The target is bacterial IMP dehydrogenase.

Target sequence: MKTVGTLVAGREVYHVRVEHTVREAARYMSDRRVGAVAVLEGDRLAGVLSERDIMSRVVARALDPDTVKVGEVMTRELVVASASESNEDGVRKMKQAGCRHLPVIQGDRFLGMVSLRDLLQVDLSEKDEEIRLLNAYIHYVPPGTGRA

Starting binder: QLLELPDDPSPAWFAENEAELAELFDEAGIPEDEPVKVKGKNGYAWYMRRNGVFFIRYPRRRQ

This is the structural model for those sequences.
Amino acid sequence: MKTVGTLVAGREVYHVRVEHTVREAARYMSDRRVGAVAVLEGDRLAGVLSERDIMSRVVARALDPDTVKVGEVMTRELVVASASESNEDGVRKMKQAGCRHLPVIQGDRFLGMVSLRDLLQVDLSEKDEEIRLLNAYIHYVPPGTGRA
Amino acid sequence: QLLELPDDPSPAWFAENEAELAELFDEAGIPEDEPVKVKGKNGYAWYMRRNGVFFIRYPRRRQ
């Protein structure tokens, strides 16, 4: 079954904290090649910090990333996906919310972040397989197929 | 407007109960982008609906 929970399963869970500076968060994101990270306040998922947040709320405003804290510029309005939601539901939710990343939740547990790129890559792989299977059916020649 | 839930509001509850929440918002006539305080047993959060999707915002922690 293809759900957002299975897509993030086994991945390292990347996060920063509200009290980190934007510079620290940007370095963390760059080193791990991620476009967004979950942000914790205490033990709770409090928000998401994205490259877009840094660009629009720090860089474009000429704020100093060495002093500005993640909690000051992160997105606090959270849209999340349950781990049981389908990949297609995830894409729909991202489009409707205008975001490219969703935290994935199961019970009280934050499982990880899924990106729009992740979901689209899976969808492309599935369509490629469907096309290959349809081509096999189209070219099926009863008796003498060679597959006994 | 204040909604009360049997459990504390959380991202998990929100993700599992979107259809119920949508019905409550529709019945109460809550417009787009209107934040509604949703109170549970031990805390609260703000919920709002934008373009058919629910967003949750926790209060800032008192330091």

Every structure and outcome below reflects a computational prediction of the interface, and none comes from a lab measurement.

The first mutant of the binder, A15F+I56E+P59Q+Q63R, is predicted to bind far worse than the starting design, which remains the baseline. Originally, helix residue A15 rests on target S82, while I56 and P59 make backbone hydrogen bonds to target L78 and R44. Q63 has no lasting contact. The mutant cannot be placed reliably on the target, and no single mutation can be blamed.

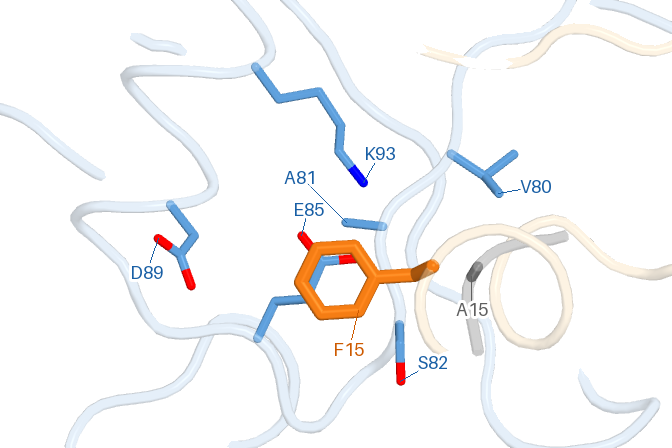
A15F overlaid on the baseline pose near target V80, S82 and K93, with the old side chain gray, the new one orange and target residues blue. Throughout, dashed lines are the polar contacts of just the one model drawn; the discussion ignores those that don't recur across predictions.

F55D also ranks far worse. The binder's F55 extends from its third strand to lie against target E77, L78, V79 and A97, and with aspartate no convincing complex emerges. The swap removes a broad nonpolar surface and probably puts a negative charge beside target E77.

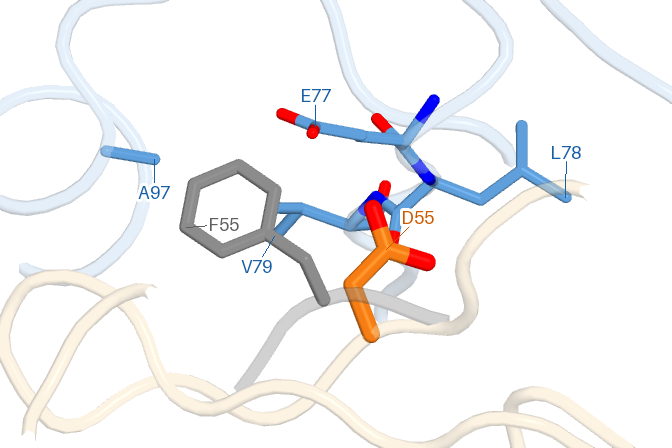
F55D overlaid on the baseline pose, with target E77, L78, V79 and A97.

Next door, I56S is expected to be a much weaker binder. The isoleucine pairs its backbone with target L78, a bond serine could make in principle, yet the binding mode becomes uncertain. A larger, nonpolar side chain may help hold this strand in position.

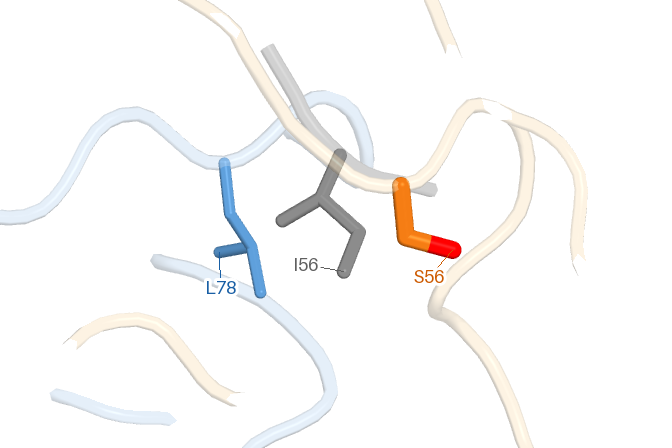
I56S overlaid on the baseline pose beside target L78.

I56F is predicted to bind far better and becomes the baseline. Phenylalanine keeps the backbone bond and adds packing against target L78 and V80, suggesting that the ring fills a hydrophobic patch isoleucine left open. On the first helix, binder A12 gains contact with target I105, and binder E16 hydrogen-bonds to target S82. In exchange, binder V53 and Y58 lose their contacts with target V79 and L78, respectively.

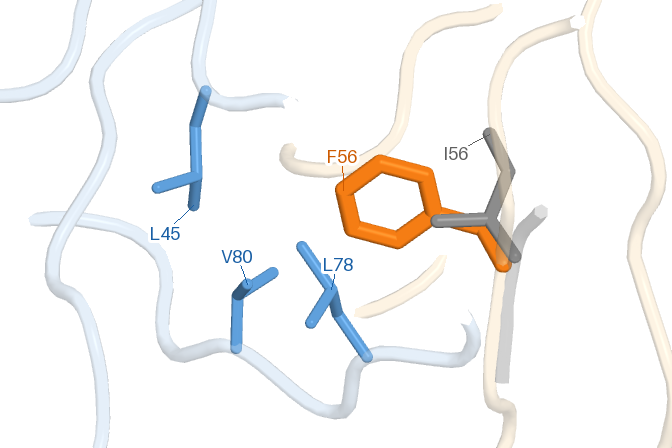
I56F with target L45, L78 and V80.

With Y58F, predicted binding is much weaker. The binder's loop tyrosine lies against target R44 and L45, and removing just its hydroxyl leaves no dependable placement. Packing alone does not explain this, though the hydroxyl may have a polar role.

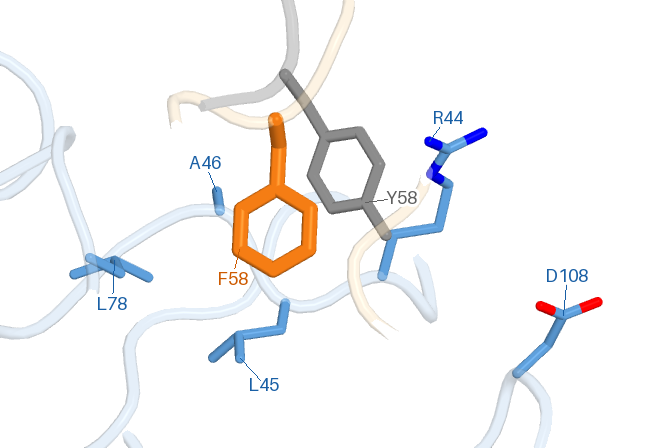
Y58F near target R44, L45 and L78.

A12R+Y58H+R60V+R61M ranks far worse. It removes two binder arginines that sit near like charges, R60 by target R76 and R61 by target R44. However, both also provide packing, as do A12 against target I105 and G107, and Y58 against target R44 and L45. The mutant finds no clear fit, so any relief from repulsion appears to be outweighed.

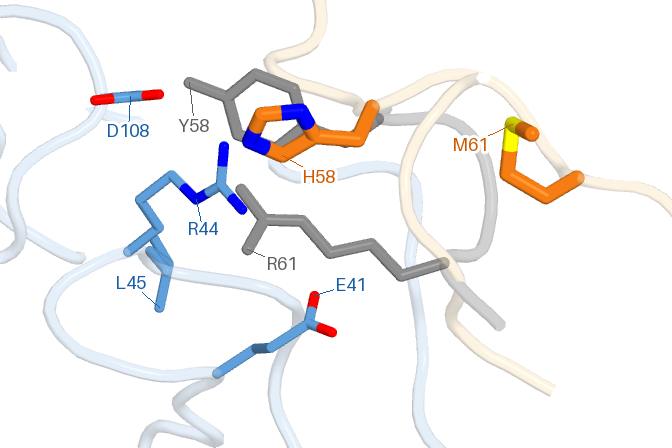
Y58H and R61M near target E41, R44 and L45.

S10L+M48I+R60D+R61T is predicted to be very harmful. In the baseline, S10 only grazes target G107 and D108, and M48 just reaches target E77. Aspartate at binder position 60 looks like a natural partner for target R76, but the complex is too uncertain to show such a pair. Losing the packing of both arginines is one possible cause.

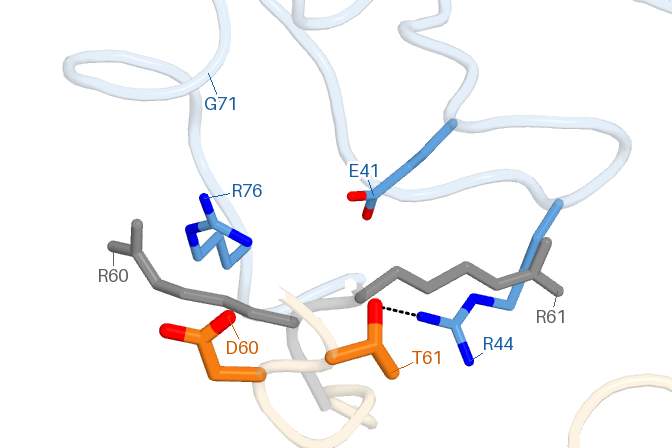
R60D and R61T near target E41, R44 and R76.

A15T+V53I+F54W+Y58F is expected to be a far weaker binder. V53 sits against target K93 and Q96, whereas A15 and F54 make only glancing contact. The mutant has no well-defined position on the target. Y58F had that effect alone, so we learn little about its three companions.

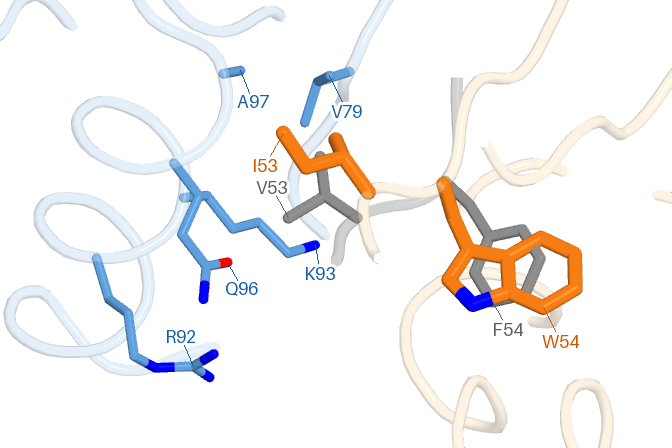
V53I and F54W near target V79, K93 and Q96.

Predicted binding is also much weaker for A12Y+E18Q+R50L+G52L. These mutations remove the charges behind two salt bridges, binder E18 to target R92 and binder R50 to target E77. They also put bulky groups in place of two tiny residues near the target. Either change could explain why no credible complex remains.

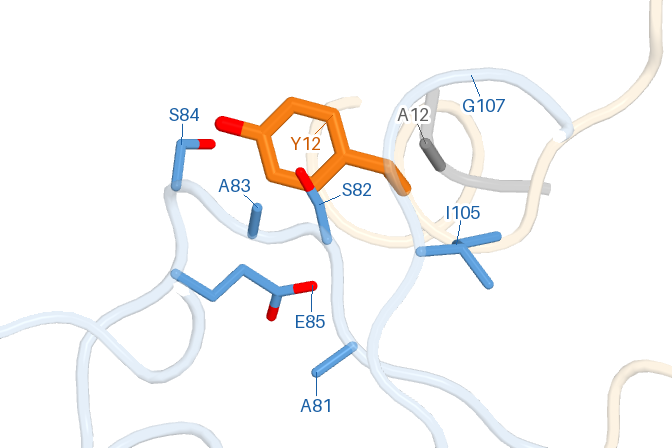
A12Y overlaid on the baseline pose near target S82, I105 and G107.

F56Y ranks far worse. The baseline phenylalanine lies on target L78 and V80, and adding a hydroxyl is enough to make the placement unreliable. Burying a polar group without a partner is costly, which may be why tyrosine suits this greasy patch poorly.

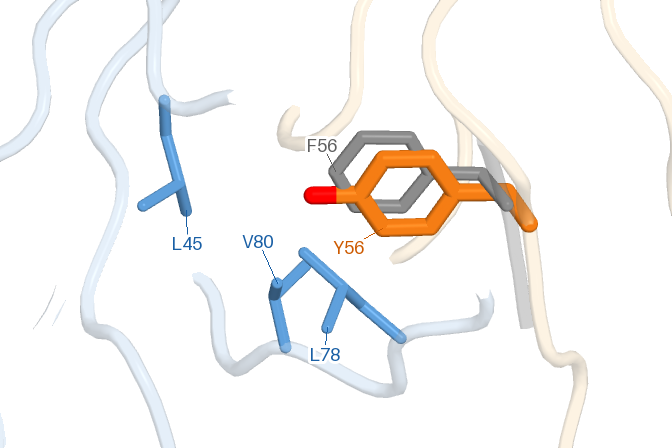
F56Y with target L45, L78 and V80.

P11L is predicted to bind better and joins I56F in the baseline. Proline, on the binder's first helix, only brushes target V80, I105, G107 and D108. Leucine settles against target L78, V80 and I105, although binder A12 loses its own contact with I105. The likely benefit is fuller coverage of the hydrophobic surface that binder F56 already uses.

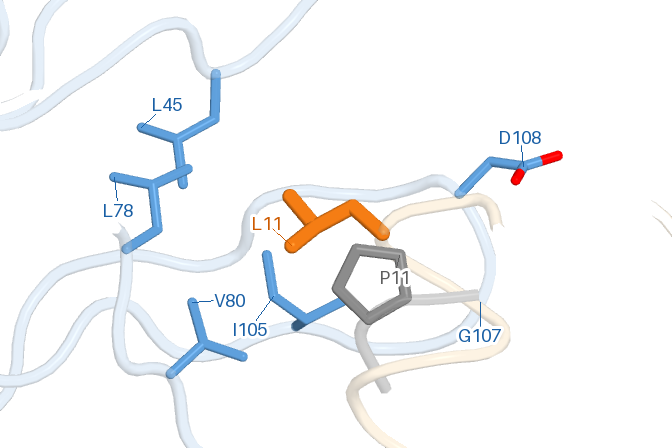
P11L near target L78, V80 and I105.

L11F+A15Y+F55M+R61Y is predicted to bind far worse. It enlarges two helix residues that touch target I105, replaces the ring lying against target V79 and A97, and removes the salt bridge that binder R61 now makes with target E41. With no trustworthy complex to inspect, crowding and lost contacts are both plausible.

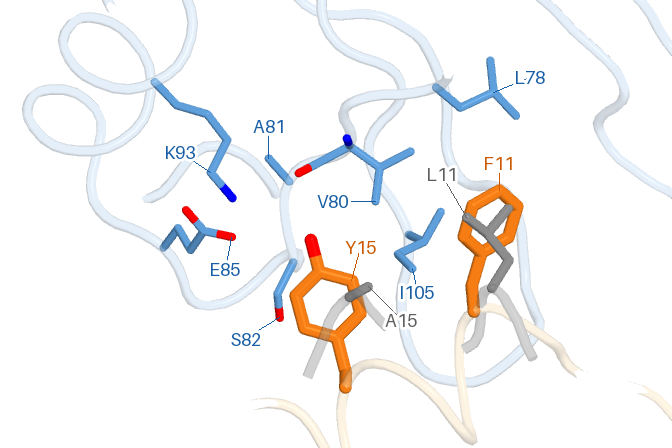
L11F and A15Y near target V80, S82 and I105.

F55L ranks much worse. Leucine still touches target E77 and V79, but loses phenylalanine's contacts with target L78 and A97. The neighboring binder residue, F56, also stops packing against L78. Together with F55D, this suggests that position 55 needs the size and shape of the ring as well as its hydrophobicity.

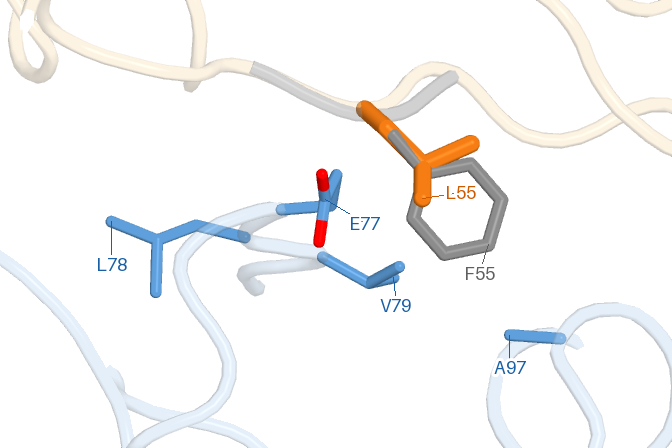
F55L with target E77, L78, V79 and A97.

L3A+A12S+L24I+Y58R is predicted to be very harmful. Binder L3 and L24 have no consistent contact with the target, and A12 touches target G107. Y58 rests on target R44 and L45 and, in this baseline, hydrogen-bonds to the L45 backbone. The mutant's placement is unresolved. Losing that bond is a reasonable suspect that would also fit Y58F, but Y58R is not tested alone.

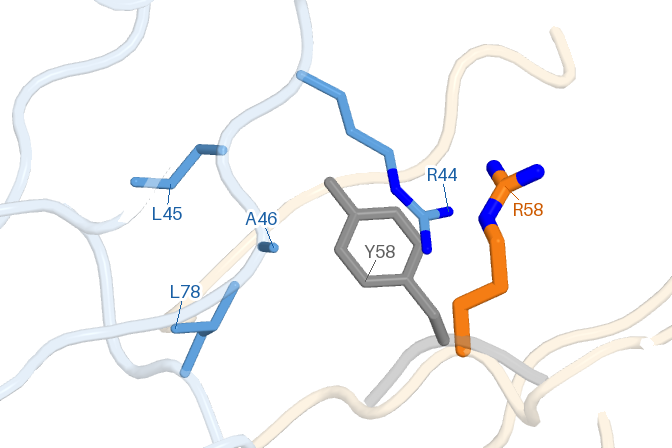
Y58R overlaid on the baseline pose near target R44, L45 and L78.

S10D+E16A+A19E+M48R is expected to be a stronger binder, and all four mutations enter the baseline. Two previously unengaged positions now reach the target: D10 touches target G107, and R48, on the second strand, forms a salt bridge with target E77. E16A trades a hydrogen bond to target S82 for packing against target E85, while position 19 still has no steady partner. Elsewhere, binder A12 gains contacts with target S82 and I105, and binder N42 hydrogen-bonds to target D108. The new charge pair is an appealing explanation, but the credit belongs to the group.

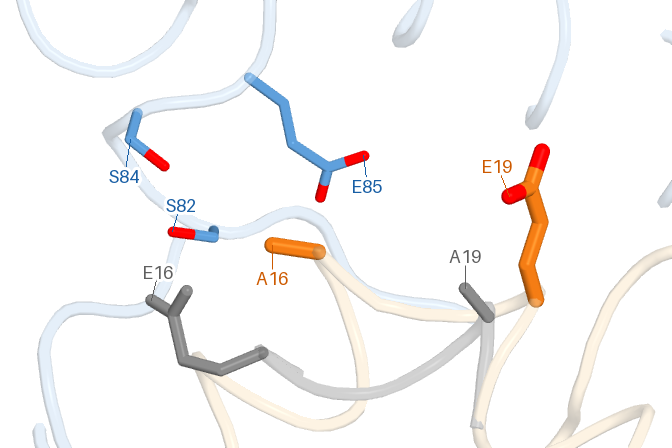
E16A and A19E with target S82, S84 and E85.

For P59I, predicted binding is far weaker. The loop proline's backbone hydrogen bond to target R44 disappears, and isoleucine makes no stable contact. The binder shifts, gaining some contacts along its first helix but losing those of D10 with target G107 and L11 with target D108. Proline's rigidity probably helps present the loop to the target.

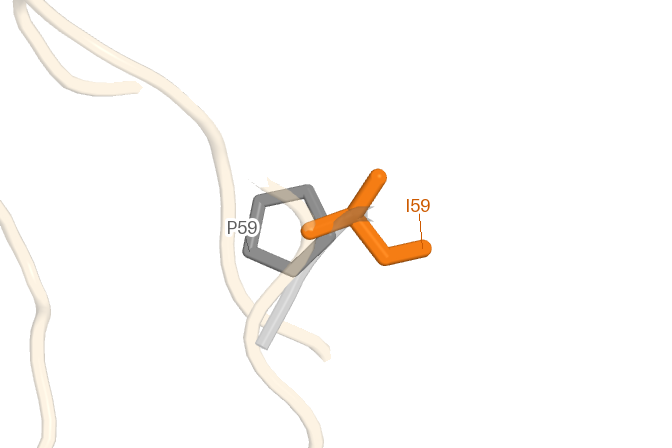
P59I, with no target residue close enough to be drawn.

L11F on its own ranks far worse. Leucine nestles against target V80, I105 and D108 and makes a backbone hydrogen bond to D108, whereas phenylalanine keeps no steady contact. The binder moves, and its D10 and A12 lose contacts as others form, including one between binder W13 and target G107. The ring seems too bulky for a site that leucine fills better than proline.

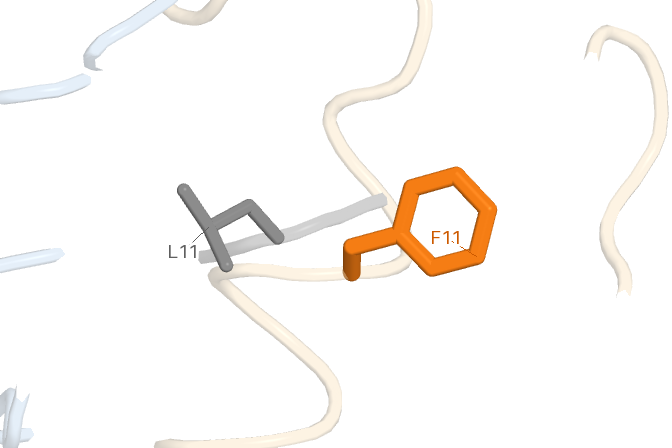
L11F with the baseline binder overlaid on the new pose and no target residue close enough to be drawn.

The best design carries S10D+P11L+E16A+A19E+M48R+I56F. It is predicted to bind far better than the starting design, and its interface is modelled with confidence.

Final binder: QLLELPDDPDLAWFAANEEELAELFDEAGIPEDEPVKVKGKNGYAWYRRRNGVFFFRYPRRRQ

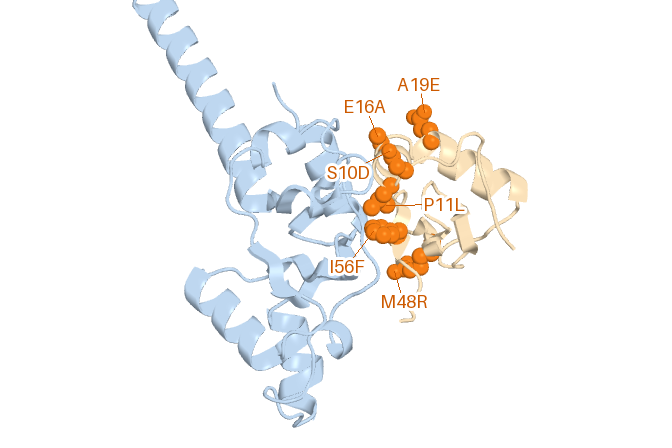
The final complex, with the target pale blue, the binder pale orange and side chains that differ from the start shown as orange spheres.

Against this target, the predictions favor a binder strand that pairs with the backbone of target L78 and carries phenylalanine at both 55 and 56. The first ring covers target E77, L78, V79 and A97, and the second covers target L78 and V80. Leucine at binder position 11 extends that nonpolar contact to target I105. In the binder's loop, tyrosine at 58 and proline at 59 are preferred beside target R44 and L45.

Around this core, the best design has small residues at 12, 15 and 16, an arginine at 48 facing target E77, and a glutamate at 18 facing target R92. Support for these is less direct, because they were changed only in groups. The same holds for binder R60 and R61, whose replacement never came with a better rank despite the like charges nearby.

The predictions argue against polar side chains at binder positions 55 and 56, a smaller hydrophobe at 55, phenylalanine at 11, and giving up the hydroxyl at 58 or the proline at 59. Even a conservative swap depends on its surroundings: phenylalanine is strongly favored over tyrosine at 56, and two residues away the preference is reversed.